The target was the copper chaperone PCu(A)C from Sphingomonas sp.

Target sequence: MTRNILFLAPILLLSACHTRSSEPKVTEAWVRLPAVAGQPAAAYFTIHGGRSAEKLVRMESALATKTEMHQSMAGMQGMTTMAPLDHVDVPARGTITFKPGGNHAMLIGLDPVVRPGTAVPLRFGFADGTTTEAEAKSVSAGGDAPY

Starting minibinder sequence: SLEEKLAKLSPELRQEILDAIRDLERHLKREGFSKAEQRRLVQQMRDTIDEALDVVPPEKFSEQLEIRHWSFMNQ

Structure prediction before any mutation:
């Protein structure tokens, strides 16, 4: 009878290990919906680095078919353009902000159920296999940023 | 029409929009698209800009323009 209790001990040890780690976190997540249906949406957020330096390599949402990370750049003749980001370096205990005019994540094929006010789940994948999640507030194309 | 809406914008935003459209035109020509495809895609970009100007205020339009330009440059 005491042998069945011993099979539960590994679960408790995993919980203890997690409480001692400081992992990256995402706050102030929001999505600007496209003005024209079928166009990409843009996601913005703040990443707070954990104990170790990390590389953000993937972002996804259950409500989008694809995501891509981009940065705004000054293009030829002063026009703003986008360059793809394969990864984003997140310093240990540092802060990285995606905002209009800077880095952003494109949500392609966003589910039409999403309307202003709909929570959009975002999942963030790091090069070391770490993941974190955030809920994004959606706003209309002409609306104010919620943060 | 887009031309009428553009005329009401600040000179800076109007030029930004026109530059984005012109950049798409140059890109499609460089990539070897047929003239018919060039006209179609440029008109589609113009039509989406026209529609967006009805719902996105000028001070927020550069973000939308950047995303649209990227969409058309990458399909």
């Amino acid at each position: 009878m005491t042998r069945n209790i011993l099979f539960l001990a590994p679960i408790l040890l995993l919980s203890a290990c997690h409480t001692r780690s400081s992992e990256p976190k995402v706050t102030e997540a929001w999505v600007r919906l496209p003005a024209v249906a079928g166009q990409p949406a843009a996601a913005y957020f703040t990443i707070h680095g954990g104990r170790s330096a990390e590389k953000l390599v993937r972002m996804e949402s259950a409500l989008a078919t694809k995501t891509e990370m981009h940065q705004s750049m000054a293009g030829m003749q002063g026009m703003t353009t986008m360059a793809p980001l394969d990864h984003v370096d997140v310093p240990a205990r540092g802060t990285i902000t995606f905002k209009p005019g800077g880095n952003h994540a494109m949500l392609i094929g966003l589910d039409p159920v999403v309307r202003p006010g709909t929570a959009v789940p975002l999942r963030f994948g790091f090069a070391d296999g770490t993941t974190t999640e955030a809920e994004a507030k959606s706003v209309s194309a002409g609306g104010d940023a919620p943060y | 029409s887009l031309e009428e809406k553009l005329a009401k914008l600040s000179p800076e935003l109007r030029q930004e929009i026109l530059d984005a459209i012109r950049d798409l035109e140059r890109h499609l020509k460089r990539e070897g698209f047929s003239k018919a495809e060039q006209r179609r895609l440029v008109q589609q970009m113009r039509d989406t800009i026209d529609e967006a100007l009805d719902v996105v205020p000028p001070e927020k339009f550069s973000e939308q323009l950047e995303i649209r330009h990227w969409s058309f440059m990458n399909q």

All structures and binding effects described here were computed, and none is a laboratory measurement.

## Mutant 1: Q15→R

Q15→R, in the binder's second helix, was predicted to be harmless. Neither glutamine nor arginine kept a steady hold on the target, so the added positive charge apparently had no partner. The starting design remained the current lead.

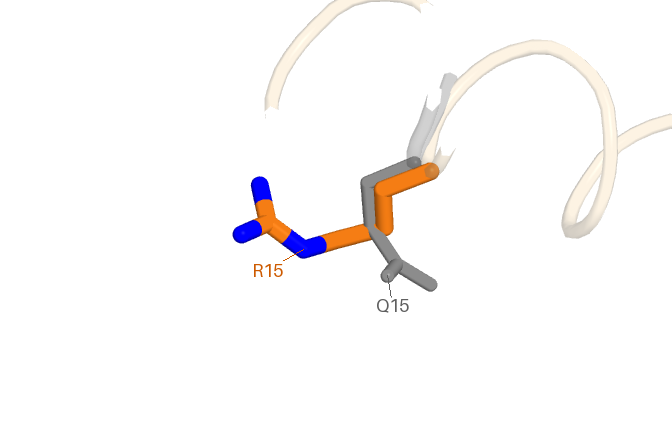
Q15→R, with the old side chain gray and the new one orange; target residues, blue in these close-ups, are too distant to appear. These views use one predicted model apiece and draw its polar contacts as dashes; only those that persist from model to model count as bonds in the text.

## Mutant 2: D47→E

D47→E, in the third helix, made no appreciable difference to predicted binding and was not kept. Glutamate carries the same charge on a longer chain, but like aspartate it found no lasting contact with the target.

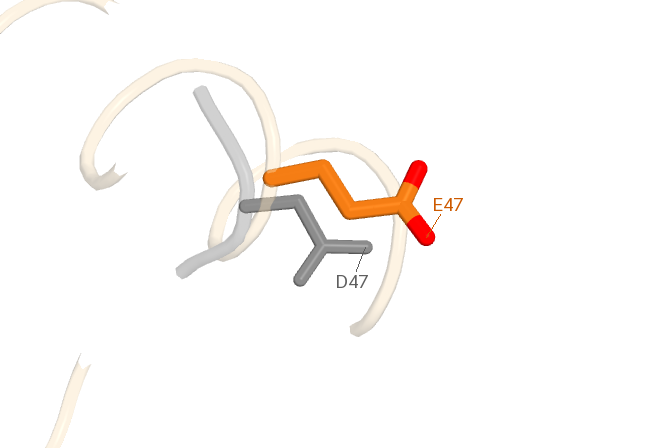
D47→E, with no target residue near enough to draw.

## Mutant 3: W70→Y

W70→Y, in the fourth helix, was predicted to be harmless. Tryptophan had lain against target P40, E68, H70, M82 and M106. Tyrosine kept H70 and the methionines, while binder I67 lost touch with target M106. A smaller aromatic ring seemed sufficient for this largely nonpolar patch, but with no gain, tryptophan stayed.

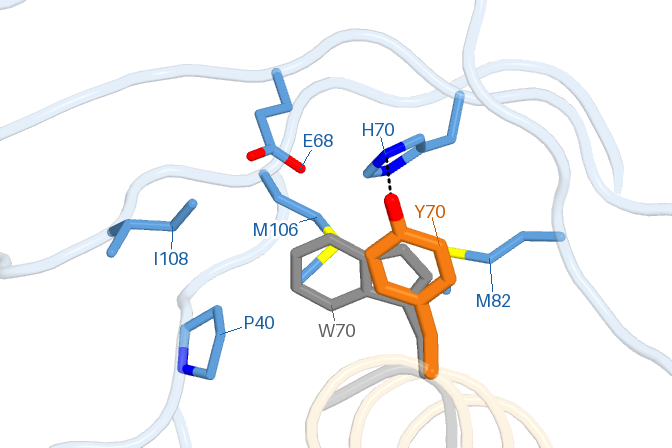
W70→Y beside target P40, E68, H70, M82, M106 and I108.

## Mutant 4: A20→G

A20→G gave a poorer predicted binder and was dropped. The alanine, in the second helix, had only grazed target M79, yet the mutant could not be placed reliably on the target. Glycine removes the methyl group and makes the backbone more flexible, which may have loosened the helix.

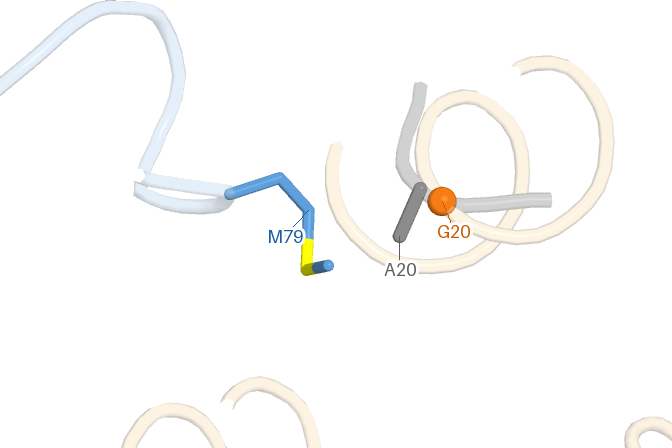
A20→G beside target M79.

## Mutant 5: E66→Q

E66→Q was neutral in the prediction and was not adopted. In the fourth helix, glutamate had hydrogen-bonded to target S72 and rested against S72, T80 and M82. Glutamine preserved the bond and the T80 and M82 contacts, though binder I67 lost target M82. Since an amide can also bond to a hydroxyl, the charge was probably dispensable.

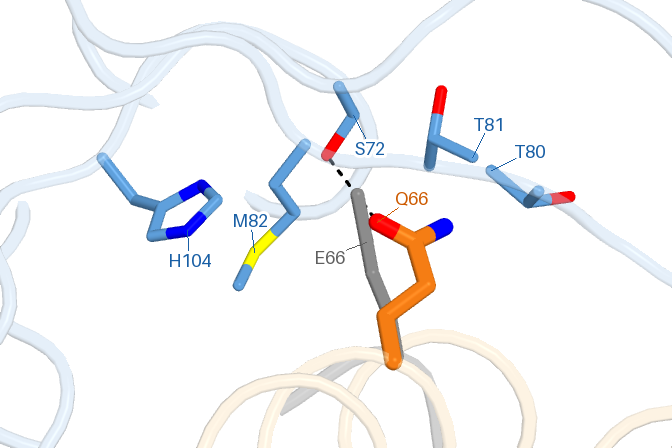
E66→Q among target S72, T80, T81, M82 and H104.

## Mutant 6: I67→L/W70→Q

I67→L/W70→Q was predicted to be very harmful. Both original residues had covered target P40, M82 and M106 from the fourth helix, and without them no dependable binding mode emerged. Trading an aromatic ring for a polar amide could have uncovered the methionines, but leucine's different branching might also have fitted badly. The pair was discarded.

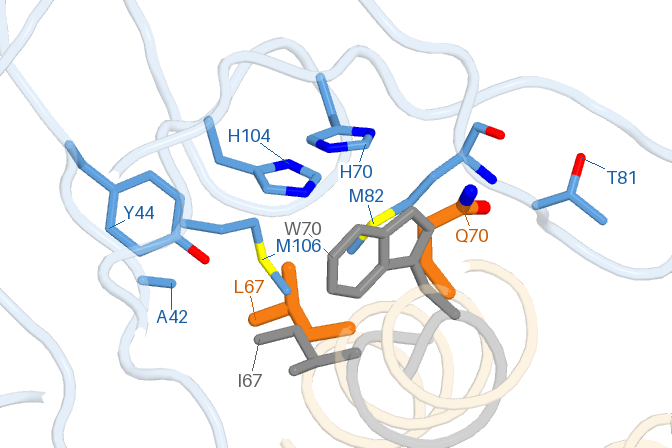
I67→L/W70→Q laid onto the earlier design's pose, near target Y44, H70, M82 and M106.

## Mutant 7: D19→E

D19→E produced a better predicted binder. Aspartate, in the second helix, had merely brushed target Q77 and M79, whereas glutamate settled against both and against M76. Binder A20 also closed onto target M79, although binder I67 lost target M82. Aspartate is a poor helix former with its charge close to the backbone, so removing it may have helped the helix sit against these methionines. This mutant became the current lead.

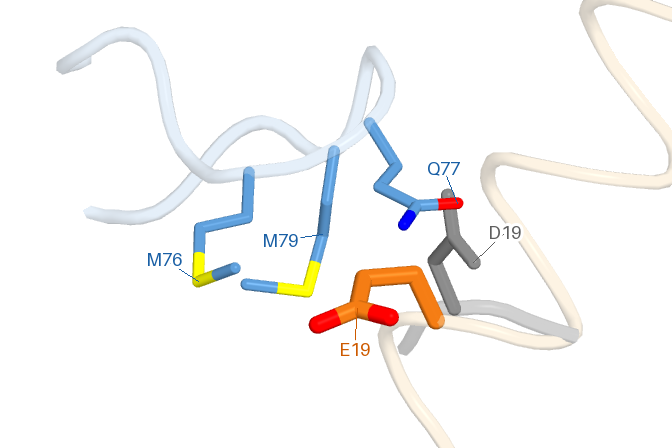
D19→E beside target M76, Q77 and M79.

## Mutant 8: E66→Q

Tried again on the new lead, E66→Q was once more predicted to be harmless. The hydrogen bond to target S72 and the contact with T80 survived, while those with T81 and M82 lapsed, and binder E63 lost target P100. The preserved bond may have been what counted. Glutamate was retained.

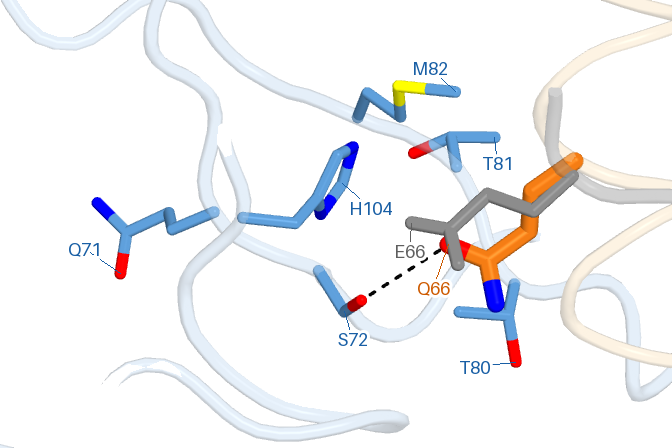
E66→Q among target Q71, S72, T80, T81, M82 and H104.

## Mutant 9: A20→S/V56→E

A20→S/V56→E was a much poorer predicted binder, with no trustworthy placement, and was set aside. Binder A20 had touched target M79, and V56, in the loop before the fourth helix, had touched target A141. Each replacement put a polar group at a nonpolar contact, where shedding water is costly, so either could have been responsible.

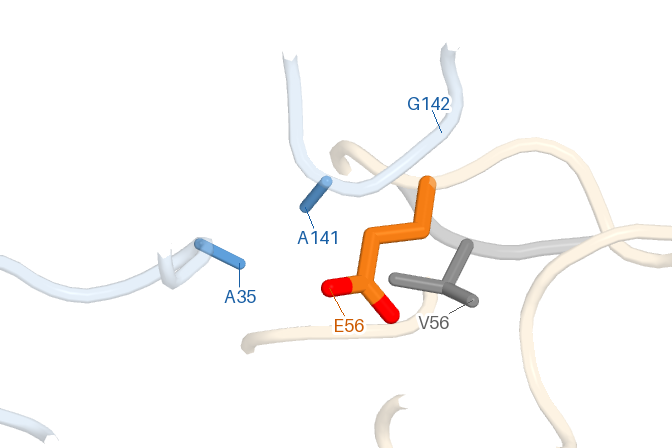
V56→E near target A35, A141 and G142.

## Mutant 10: Q15→H

With Q15→H, predicted binding was essentially unchanged. In the current lead, glutamine just skimmed target Q77, and histidine formed a hydrogen bond to that residue's backbone. A bond at the rim of an interface competes with water, which may be why it added nothing. Glutamine stayed.

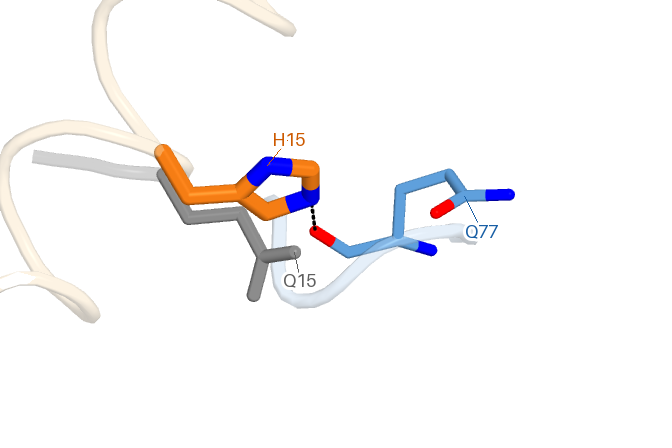
Q15→H beside target Q77.

## Mutant 11: E63→A

E63→A was predicted to be severely harmful and was rejected. From the fourth helix, glutamate had formed a salt bridge with target R32, hydrogen-bonded to Y44 and leaned on Y44 and P100. The mutant's position on the target became uncertain. A lone methyl group perhaps left too little to engage this site, though the result did not show which contact mattered.

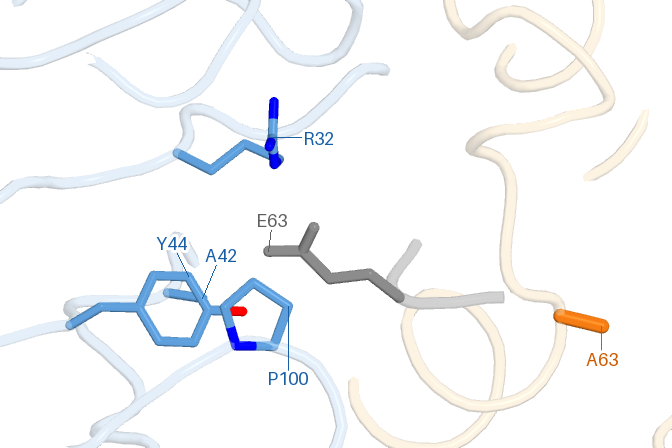
E63→A laid onto the earlier design's pose, near target R32, A42, Y44 and P100.

## Mutant 12: S71→V

S71→V, in the fourth helix, was predicted to be helpful. Serine's hydrogen bond to target Q39 gave way to valine nestling against Q39 and P40, and binder R68 gained a contact with target V36. Covering the nonpolar proline ring was probably worth more than the polar bond. Valine joined E19 in the current lead.

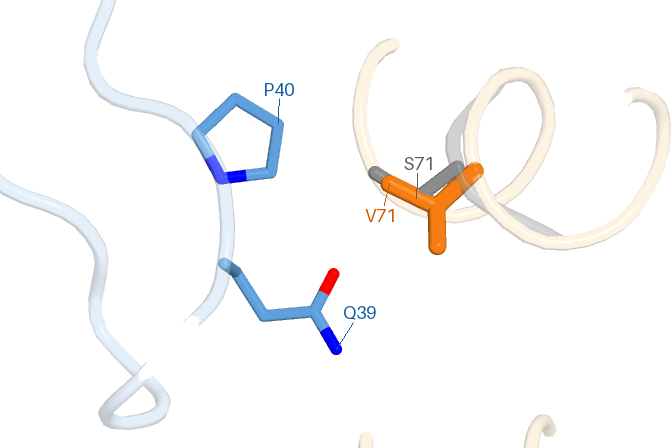
S71→V beside target Q39 and P40.

## Mutant 13: D23→M/W70→Y

D23→M/W70→Y made a far poorer predicted binder and was not carried forward. In the second helix, methionine touched target M79 as aspartate had. Tyrosine kept target H70, M82 and M106, lost I108 and now hydrogen-bonded to E68, while binder E16 lost target G78. These modest shifts did not explain so large a drop. Tyrosine alone had been tolerated in the starting design, which cast suspicion on D23→M or the combination without settling the matter.

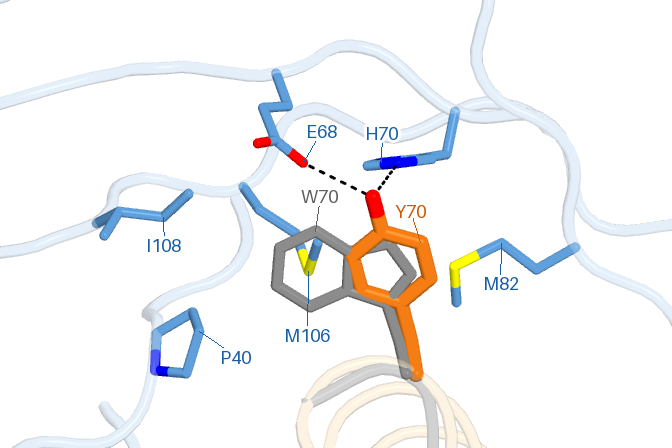
W70→Y among target P40, E68, H70, M82, M106 and I108.

## Mutant 14: E51→Q/E63→Y

The prediction for E51→Q/E63→Y was strongly harmful, and no convincing complex formed. Binder E51, in the third helix, had rested on target V36, while E63 had engaged target R32, Y44 and P100. A bulky ring may have crowded the latter site, but the loss of charge at position 51 could not be cleared of blame. Both glutamates stayed.

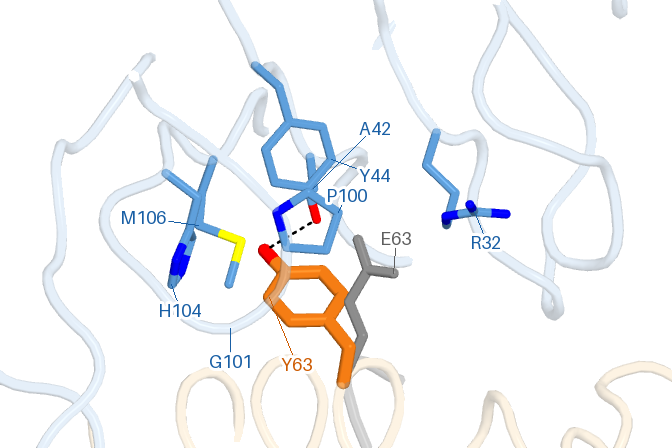
E63→Y near target R32, Y44, P100, H104 and M106.

## Mutant 15: H69→F

H69→F was a much poorer predicted binder and was abandoned. Histidine had met target M79 from the fourth helix, and the mutant had no well-defined place on the target. Phenylalanine usually suits methionine, so the old contact did not explain this; histidine's smaller size or polar nitrogens may have mattered.

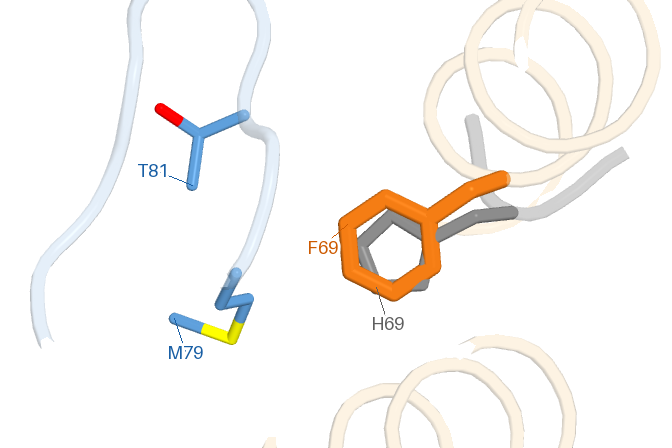
H69→F near target M79 and T81.

## Mutant 16: S62→K/R68→I

S62→K/R68→I, both in the fourth helix, was predicted to be very helpful. Neither serine nor lysine at position 62 held a steady target contact. Arginine had touched target V36, whereas isoleucine only grazed Q39. Elsewhere, binder E63 drew closer against target R32, and binder Q64 gained target A35. The benefit may have been indirect, through better seating of the helix, and neither replacement could be credited alone. Both entered the current lead.

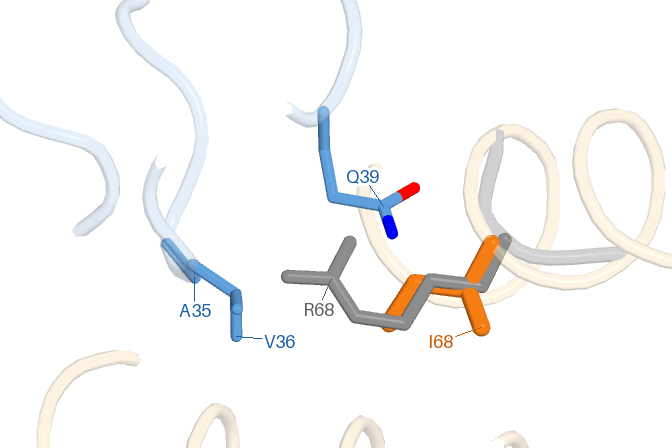
R68→I near target A35, V36 and Q39.

## Mutant 17: E63→T

E63→T was predicted to be harmless. Threonine gave up the salt bridge to target R32 and the hydrogen bond to Y44, keeping only the P100 contact, while binder K60 gained a hydrogen bond to the backbone of target G143. The salt bridge was therefore not essential in this lead. Threonine may have filled the site better than alanine, or the intervening replacements may have made the interface more forgiving. Glutamate was kept.

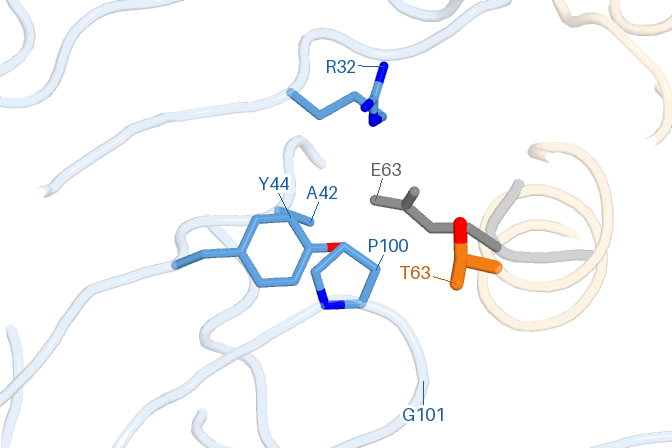
E63→T among target R32, A42, Y44, P100 and G101.

## Mutant 18: V56→F

V56→F turned out to be a far poorer predicted binder and was discarded. Valine had touched target A141, and phenylalanine reached R32 and A35 as well. However, binder E63 no longer lay closely against target R32, and binder E16 lost target G78. The large ring may have wedged into the interface and disturbed the fit elsewhere.

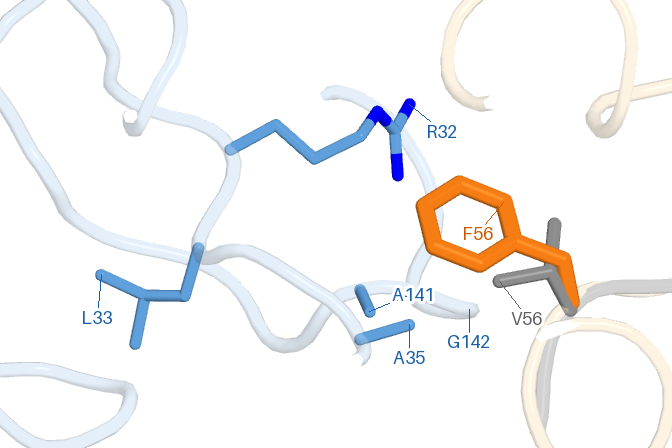
V56→F among target R32, L33, A35, A141 and G142.

## Mutant 19: E19→A

E19→A had little predicted effect, and glutamate stayed. Alanine met target Q77 and M79 just as glutamate did, so neither charge nor length seemed necessary. Both residues favor helices, consistent with the earlier gain having come from removing aspartate.

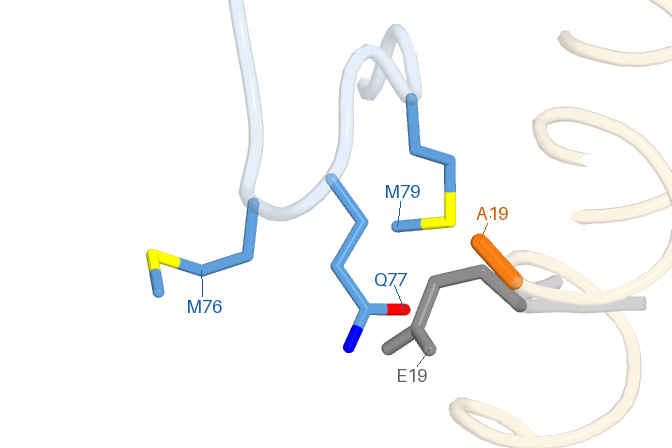
E19→A beside target M76, Q77 and M79.

## The final design

Mutant 16 was the best overall. It carried D19→E/S62→K/R68→I/S71→V and was a far better predicted binder than the starting design, with a confidently modelled interface.

Final sequence: SLEEKLAKLSPELRQEILEAIRDLERHLKREGFSKAEQRRLVQQMRDTIDEALDVVPPEKFKEQLEIIHWVFMNQ

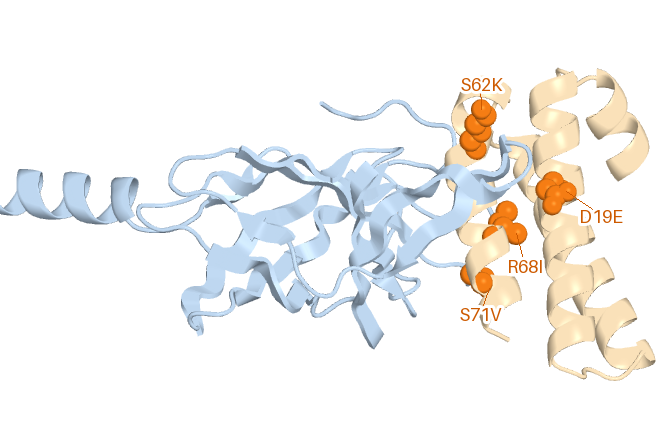
The whole final complex, with the target pale blue, the binder pale orange and side chains that differ from the start as orange spheres.

## What the target wants from a binder

The predictions favored an interface carried mainly by the binder's fourth helix, with nonpolar side chains over target P40, M82 and M106. That meant isoleucine at binder position 67, an aromatic ring at 70, preferably tryptophan, and valine at 71. Position 66 accepted glutamate or glutamine as a hydrogen-bond partner for target S72. Position 63, facing target R32, Y44 and P100, suited glutamate and tolerated threonine in the final background. Lysine at 62 and isoleucine at 68 were favored as a pair.

Around target M79, the predictions favored a helix-forming glutamate or alanine at binder position 19, alanine at 20 and histidine at 69, with D23 best left alone. Near target A141, a compact nonpolar valine suited binder position 56, and the nearby K60 paired with target D144. The replacements tried at binder positions 15 and 47 made little difference.

The replacements to avoid, on these predictions, were glycine at 20, phenylalanine at 56 or 69 and alanine at 63. I67→L/W70→Q, A20→S/V56→E, D23→M/W70→Y and E51→Q/E63→Y were disfavored as pairs. Extra contacts alone did not ensure better predicted binding, and a side chain's fit appeared to matter more than its reach.